# Minibinder variants against a bacterial DUF551 domain-containing protein

The target is a DUF551 domain-containing protein from bacteria.

Target sequence: MNWIPISQLSDDAKIWSGIIVKLYNVGLNVSDKSKDYYEYLISEIYGNNEYLQLTCLSQGEAGNIICVLKKDLPNYYALGKELKRMMKIEDRRYFY

Starting binder: SRRRRARIRRDRMQIYILRKMIQLKEEGKPELINAWAEEEGFNEANRQFVFLFKGFNVEILKHILQNKKQQLERALQ

Structure prediction before any mutation:
């Protein structure tokens, strides 16, 4: 898997369901800061075709929807600019 | 634990915020969300939550609200 920072993501990048996002510096009590992260799955929302959701996969917060992404309708994907807009919460690095 | 209590406080506040935004949107008064948030005197995290989510339609806000209620229930068990 080839991870890139979300800040380097093109505004026009196509963000499909199935993509995994890492959010670092979430405040886990770990000595190795490279392990201080949660993983989120981008997935479809049953019954809603306008948005994708980011659902936490990590222990403790598993099942938590941290945010949604507006799709670039009529396409099934969101754009990189929408992901960057929604993830612009503090100095967190996101790897794809 | 301290982390569990923090999650409970966060989820309760986010539920409160979501309910109010949904209420204002259903009343046809979405423009009052900013003034309401200012009156509440929210901290930075809660202000950011309002800012990011206030533009979503009611259907999606209700979906997120239901998820937060489920997360809160799990944390209280």
């Amino acid at each position: 898997m080839n991870w890139i920072p979300i800040s380097q993501l093109s505004d026009d990048a196509k963000i499909w369901s199935g993509i995994i996002v890492k959010l670092y510096n979430v405040g886990l009590n770990v000595s190795d800061k490279s392990k201080d992260y949660y993983e989120y799955l981008i997935s479809e929302i049953y019954g809603n075709n306008e948005y994708l959701q980011l659902t936490c996969l990590s222990q403790g917060e598993a099942g938590n929807i941290i945010c949604v992404l507006k799709k670039d309708l009529p396409n099934y994907y969101a754009l990189g600019k929408e992901l960057k807009r929604m993830m612009k919460i503090e100095d967190r690095r996101y790897f794809y | 634990s301290r982390r569990r209590r923090a999650r409970i406080r966060r989820d309760r506040m986010q539920i409160y915020i979501l309910r109010k935004m949904i209420q204002l949107k259903e009343e046809g008064k979405p423009e009052l969300i900013n003034a309401w948030a200012e009156e509440e005197g929210f901290n930075e995290a809660n202000r950011q939550f309002v800012f990011l989510f206030k533009g979503f339609n009611v259907e999606i806000l209700k979906h997120i609200l239901q998820n937060k209620k489920q997360q809160l229930e799990r944390a209280l068990q």

Every structure and binding outcome here comes from prediction, and none is measured.

## Step 1: Phe56Ile + Asn67Leu

With Phe56Ile + Asn67Leu, the binder ranks far worse than its parent, the starting design. In the parent, loop residue Phe56 rests against target Tyr51, Val68 and Met86, while Asn67 on helix 4 hydrogen-bonds to the backbone of target Gly63 and Ile65. A leucine side chain cannot make those bonds, which is one plausible cost. The variant has no reliable modelled position, however, and the two effects cannot be separated.

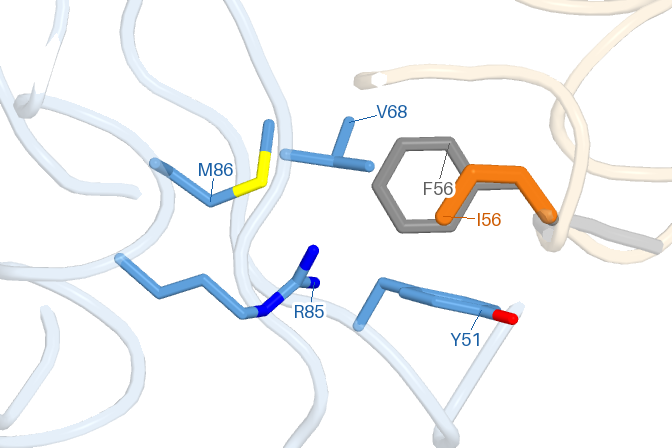
Phe56Ile is overlaid on the parent's pose, with the old side chain gray, the new one orange, and target Tyr51, Val68, Arg85 and Met86 blue. In every panel, a dashed line is a polar contact in that particular model; only those that persist from model to model count as bonds in the text.

## Step 2: Ile64Thr + Asn67Leu

Ile64Thr + Asn67Leu lowers predicted affinity. The parent's Ile64, on helix 4, touches target Val68, and threonine offers that hydrophobic residue a smaller, more polar partner. Binder position 67 again loses its hydrogen-bonding amide. Either change could matter, and the predicted complex is too uncertain to tell.

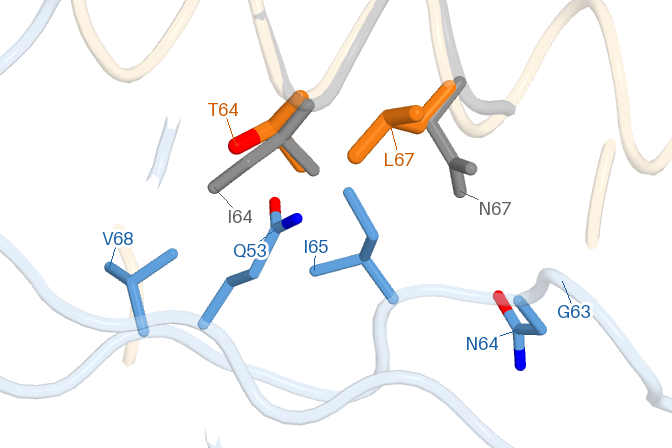
Ile64Thr + Asn67Leu is laid onto the parent's pose beside target Gly63, Asn64, Ile65 and Val68.

## Step 3: Phe56Pro + His63Arg

The Phe56Pro + His63Arg variant ranks worse. Binder His63, on helix 4, lies against target Ile45 and Ile65 and hydrogen-bonds to target Gln53. A long, charged arginine may fit that partly hydrophobic site poorly. Proline also removes the aromatic ring from the binder's loop, and with no dependable pose, neither mutation can be singled out.

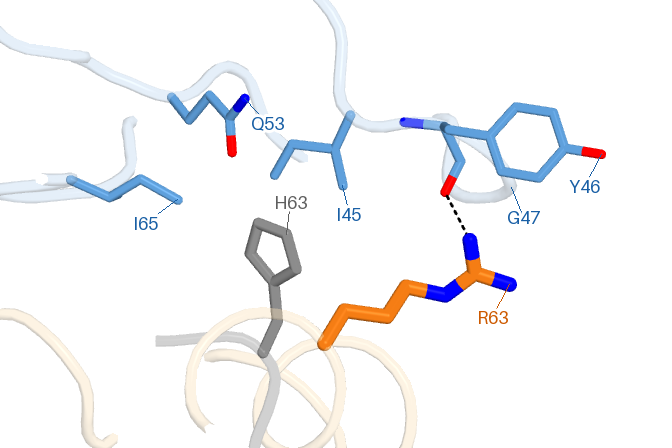
His63Arg is shown with target Ile45, Tyr46, Gln53 and Ile65.

## Step 4: Ile64Leu

With Ile64Leu alone, predicted affinity falls. Leucine matches isoleucine in size and hydrophobicity but branches farther from the backbone. The variant cannot be placed with confidence, so it is only an inference that the parent's contact with target Val68 depends on side-chain shape.

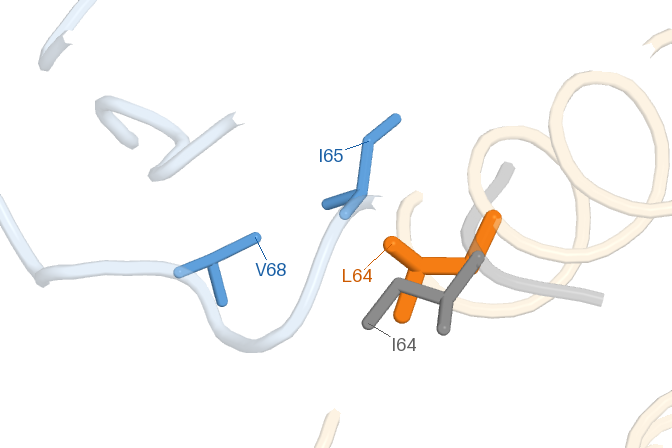
Ile64Leu appears beside target Ile65 and Val68.

## Step 5: Phe56Pro + Arg74Lys

Phe56Pro + Arg74Lys ranks far better and becomes the parent. Pro56 only grazes target Tyr51 and Val68 and gives up phenylalanine's contact with target Met86. On helix 4, Lys74 keeps arginine's hydrogen bond to the backbone of target Ala62 but not the one to Gly60.

The gains appear elsewhere: binder Phe51 now meets target Ile89, binder Phe53 meets target Ile66, and binder Ile60 meets target Asn48. Meanwhile, binder Arg3 releases target Leu28 and Tyr38, and binder Ile64 leaves target Val68. Proline restricts the backbone and may set the loop so that the flanking helices sit better. Neither mutation is isolated, though, and the same proline ranks worse alongside His63Arg in step 3.

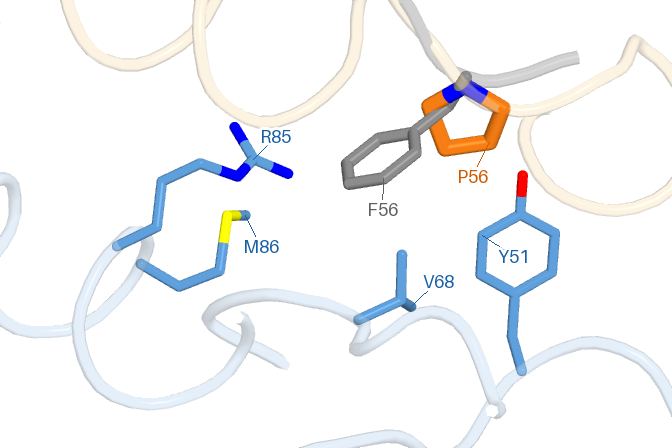
Phe56Pro is shown with target Tyr51, Val68, Arg85 and Met86.

## Step 6: Leu52Lys

Leu52Lys sends predicted affinity sharply down. The parent's Leu52, on helix 3, makes a hydrophobic contact with target Ile89. Lysine probably suffers because its charge is costly to shield from water against such a surface, although no trustworthy pose shows where it goes.

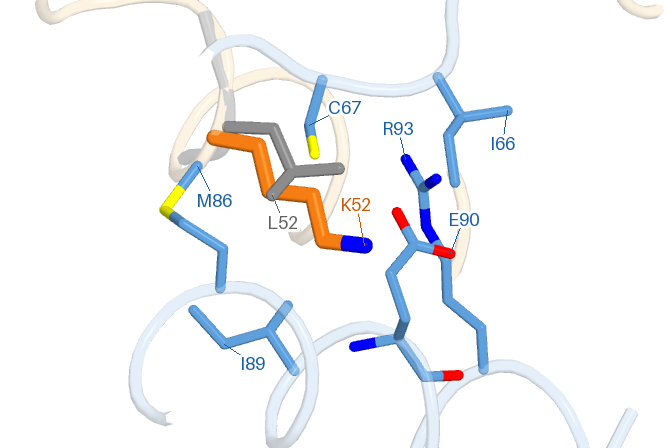
Leu52Lys is superimposed on the parent's pose near target Ile66, Cys67, Met86 and Ile89.

## Step 7: Gln71Phe

The Gln71Phe variant ranks far below the parent. Gln71, on binder helix 4, lies against target Asn64 in a polar loop. A rigid, nonpolar ring may suit that surface less well than a flexible amide, but the variant's own contacts are unresolved.

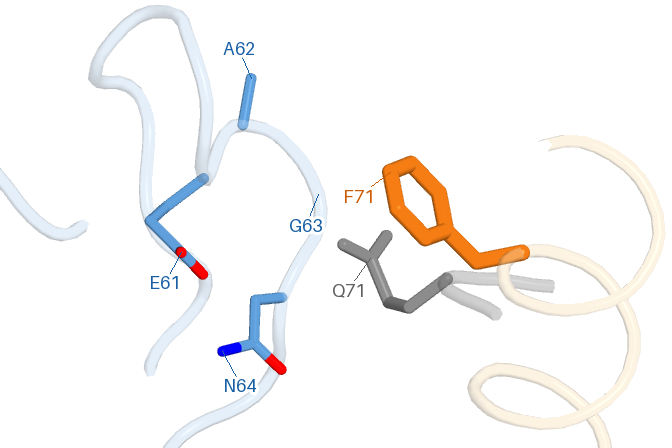
Gln71Phe is laid onto the parent's pose beside target Glu61, Ala62, Gly63 and Asn64.

## Step 8: Phe51Tyr + Asn57Tyr

Phe51Tyr + Asn57Tyr brings a large fall in predicted affinity. In the parent, Phe51 on helix 3 touches target Ile89, and loop residue Asn57 hydrogen-bonds to target Glu50. The first mutation adds a hydroxyl at a hydrophobic contact, and the second replaces a compact amide with a bulky ring. Either could be responsible, and the model settles on no clear arrangement.

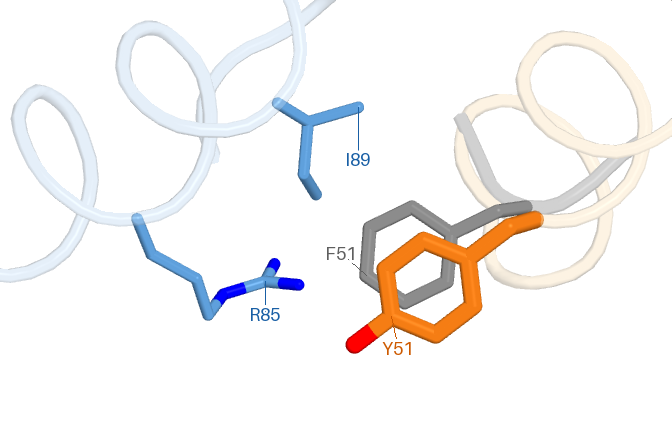
Phe51Tyr is overlaid on the parent's pose with target Arg85 and Ile89.

## Step 9: Ile60His

With Ile60His, the design ranks much worse. Ile60, on binder helix 4, nestles among target Asn48, Tyr51 and Val68. Histidine's flat, polar ring is likely a poor substitute for a branched hydrocarbon there, though the variant's placement is too uncertain to confirm this.

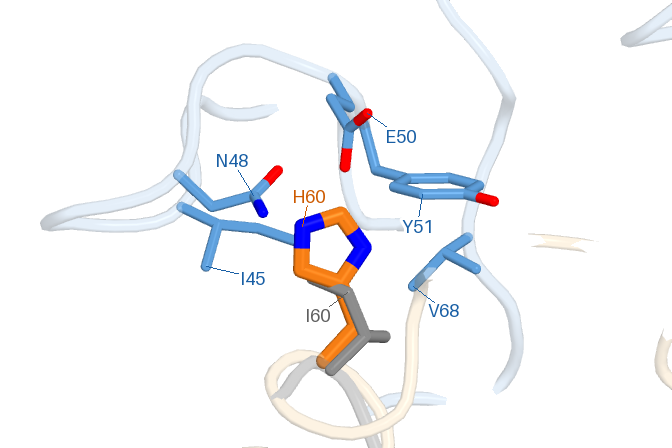
Ile60His is set onto the parent's pose among target Ile45, Asn48, Tyr51 and Val68.

## Step 10: Arg7His + Leu52Trp

For Arg7His + Leu52Trp, predicted affinity falls steeply. The parent's Arg7, on helix 1, touches target Gly60 and forms a salt bridge with target Glu61. His7 still touches and hydrogen-bonds to that glutamate but loses the charge pairing. Binder Trp52 trades target Ile89 for Ile66, Cys67 and Met86, and hydrogen-bonds to the Met86 backbone. These new contacts look favorable and do not explain the fall, which may reflect the lost salt bridge or the strain of fitting tryptophan.

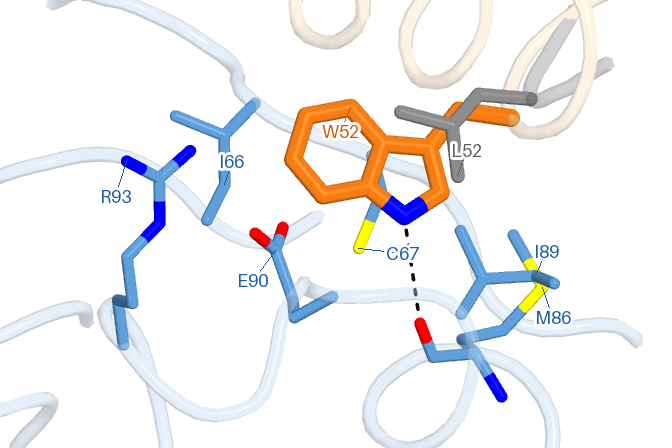
Leu52Trp is shown with target Ile66, Cys67, Met86 and Ile89.

## Step 11: Glu59Ser

Glu59Ser raises predicted affinity and is carried forward, joining Phe56Pro + Arg74Lys in the parent. Glu59, on binder helix 4, hydrogen-bonds to target Asn48, whereas Ser59 has no lasting contact with the target. Binder Leu52 also loses its contact with target Ile89, so added contacts cannot account for the gain. Relief of charge repulsion might: in the starting design, binder Glu59 sits close to the likewise negative target Glu50.

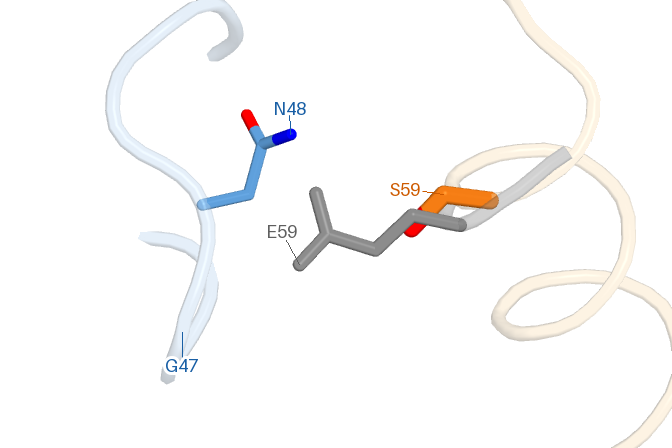
Glu59Ser appears next to target Gly47 and Asn48.

## Step 12: Gln71Arg

Gln71Arg ranks worse than the new parent. Arg71 keeps the contact with target Asn64 and adds a salt bridge to target Glu61 and a hydrogen bond to the backbone of target Ala62. Binder Lys74, however, loses its own bond to that alanine. The two positive side chains, about a helical turn apart, may compete for the same stretch of target loop.

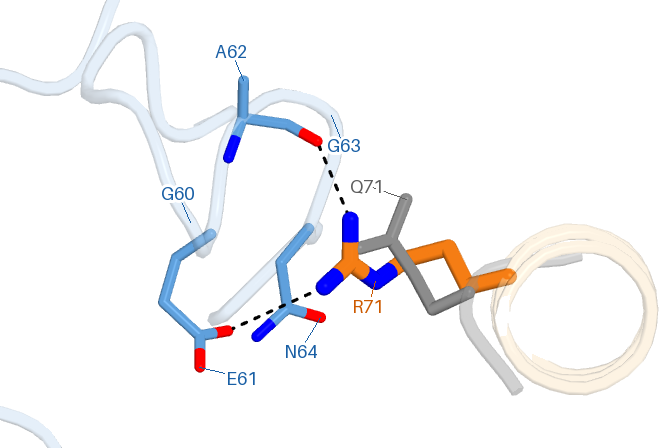
Gln71Arg is shown with target Glu61, Ala62 and Asn64.

## Step 13: Lys74Trp

Under Lys74Trp, predicted affinity falls. The parent's lysine hydrogen-bonds to the backbone of target Ala62, while tryptophan finds no stable partner on the target. This suggests that a slender, flexible donor is more useful here than a broad aromatic surface.

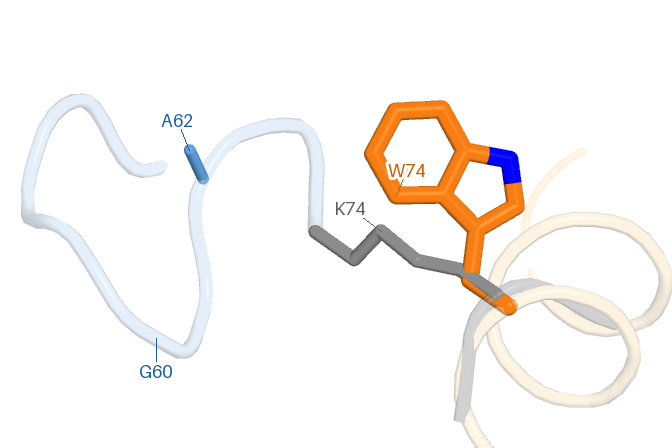
Lys74Trp is drawn beside target Gly60 and Ala62.

## Step 14: Asn57Pro + Ile64Val

The Asn57Pro + Ile64Val variant ranks far worse. Proline removes the amide at a position that hydrogen-bonds to target Glu50, and further constrains the binder loop next to Pro56. Valine shortens binder residue 64, which in this parent touches target Ile65. Both are plausible costs, but no reliable complex emerges to distinguish them.

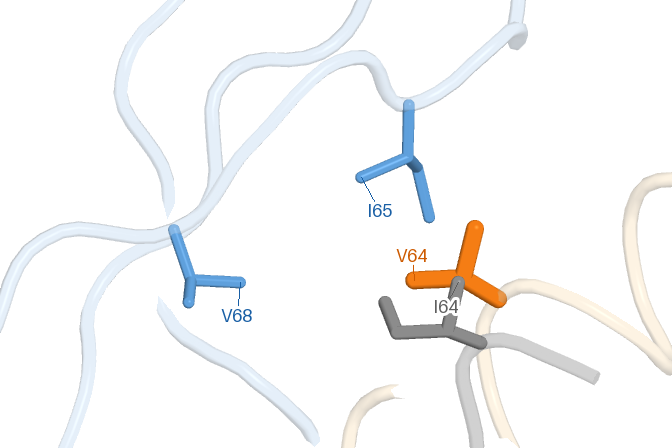
Ile64Val is shown with target Ile65 and Val68.

## Step 15: His63Gln

His63Gln causes a large drop in predicted affinity. Glutamine hydrogen-bonds to the backbone of target Tyr46, giving up histidine's bond to target Gln53 and its packing against target Ile45 and Ile65. Binder Ile60 also loses touch with target Val68. Histidine appears to supply both a flat packing face and a well-placed polar atom, which a hydrogen bond elsewhere does not replace.

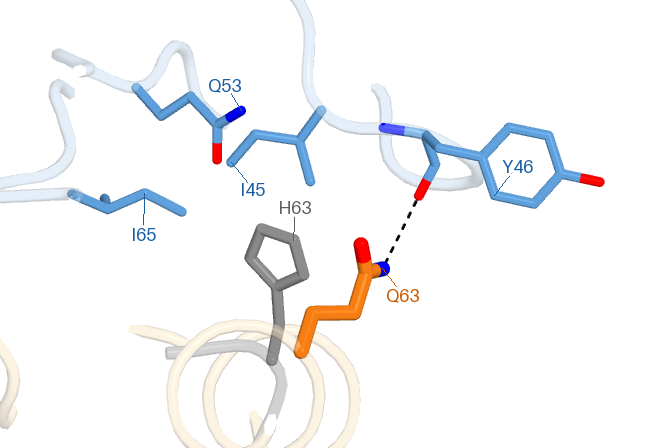
His63Gln appears among target Ile45, Tyr46, Gln53 and Ile65.

## Step 16: His63Asn + Lys74Gly

Together, His63Asn + Lys74Gly rank much worse than the parent. Asparagine lacks the ring that lies against target Ile45 and Ile65, and may not reach target Gln53. Glycine removes the side chain that bonds to target Ala62 and tends to destabilize helices. The pose is uncertain, but steps 13 and 15 suggest that both positions could contribute.

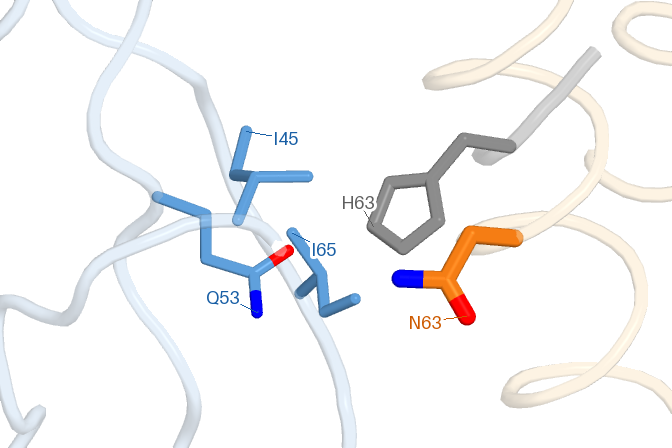
His63Asn is shown with target Ile45, Gln53 and Ile65.

## Step 17: Arg7Lys

With Arg7Lys, predicted affinity falls sharply. In this parent, Arg7 only brushes target Gly60 and Glu61, and lysine preserves its charge, yet the variant has no well-defined position on the target. The contacts do not explain a loss this large.

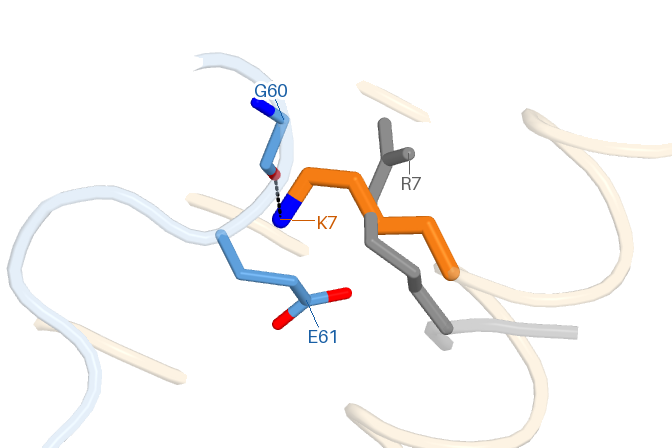
Arg7Lys is drawn near target Gly60 and Glu61.

## Step 18: Arg7Met + Lys68Leu

Arg7Met + Lys68Leu ranks far worse. Methionine removes a positive charge near target Glu61. On binder helix 4, Lys68 hydrogen-bonds to target Asn64 and the backbone of target Ile65, which a leucine side chain cannot do. The variant is not placed reliably, and since changing position 7 alone is costly in step 17, the share due to Lys68Leu is unknown.

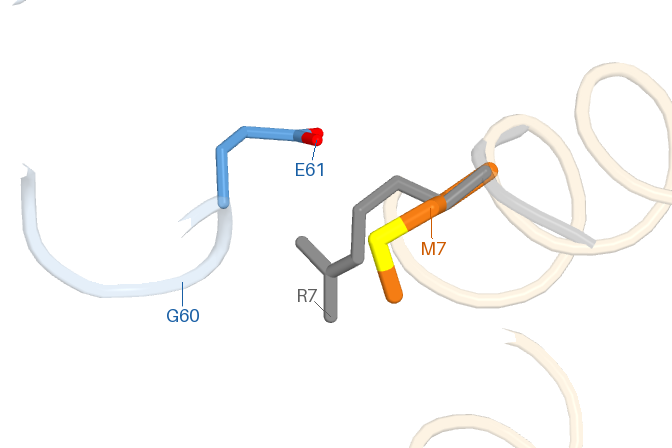
Arg7Met is overlaid on the parent's pose beside target Gly60 and Glu61.

## The best-ranked design

The best design is the one from step 11, carrying Phe56Pro + Glu59Ser + Arg74Lys. It ranks far better than the start, and its interface is predicted with confidence.

Final binder: SRRRRARIRRDRMQIYILRKMIQLKEEGKPELINAWAEEEGFNEANRQFVFLFKGPNVSILKHILQNKKQQLEKALQ

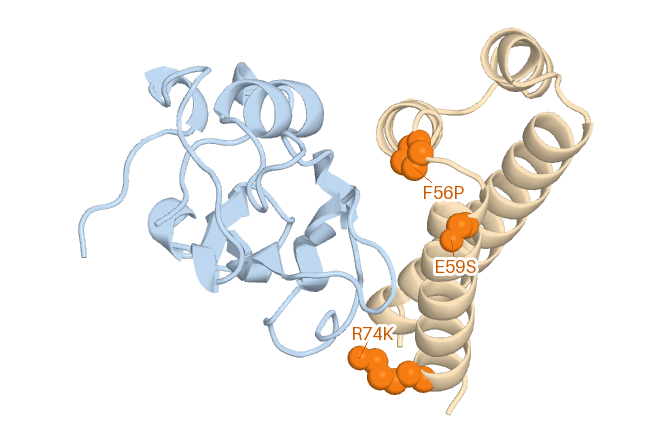
The whole final complex shows the target in pale blue and the binder in pale orange, with the side chains from Phe56Pro + Glu59Ser + Arg74Lys as orange spheres.

## What this target wants from a binder

The predictions favor a closely fitted, largely hydrophobic center on binder helix 4. Ile60 covers target Ile45, Asn48, Tyr51 and Val68, and binder Ile64 meets target Ile65. Binder His63 combines packing against target Ile45 and Ile65 with a hydrogen bond to target Gln53. A single substitution at each of these three positions ranks worse. On helix 3, binder Phe51, Leu52 and Phe53 extend the nonpolar surface over target Lys88, Met86, Ile66 and Cys67.

Around that center, the predictions favor polar side chains, several of them bonding to the target's backbone. Binder Asn67, Lys68, Gln71 and Lys74 line the target loop from Ala62 to Ile65. Binder Asn57 bonds to target Glu50, and binder Arg10 pairs with target Glu61. Support for binder positions 51, 57, 67 and 68 comes only from modelled contacts and paired mutations, and positions 10 and 53 are never varied. Arginine is preferred at binder position 7 despite its light contact, and Pro56 and Lys74 are favored as a pair.

The predictions disfavor a negative charge at binder position 59, near target Glu50, where neutral serine does better. They also disfavor lysine at 52, histidine at 60, large aromatics at 71 or 74, and arginine at 71 alongside Lys74. Even conservative swaps can lower predicted affinity, and a new contact is best judged together with the neighboring contacts it displaces.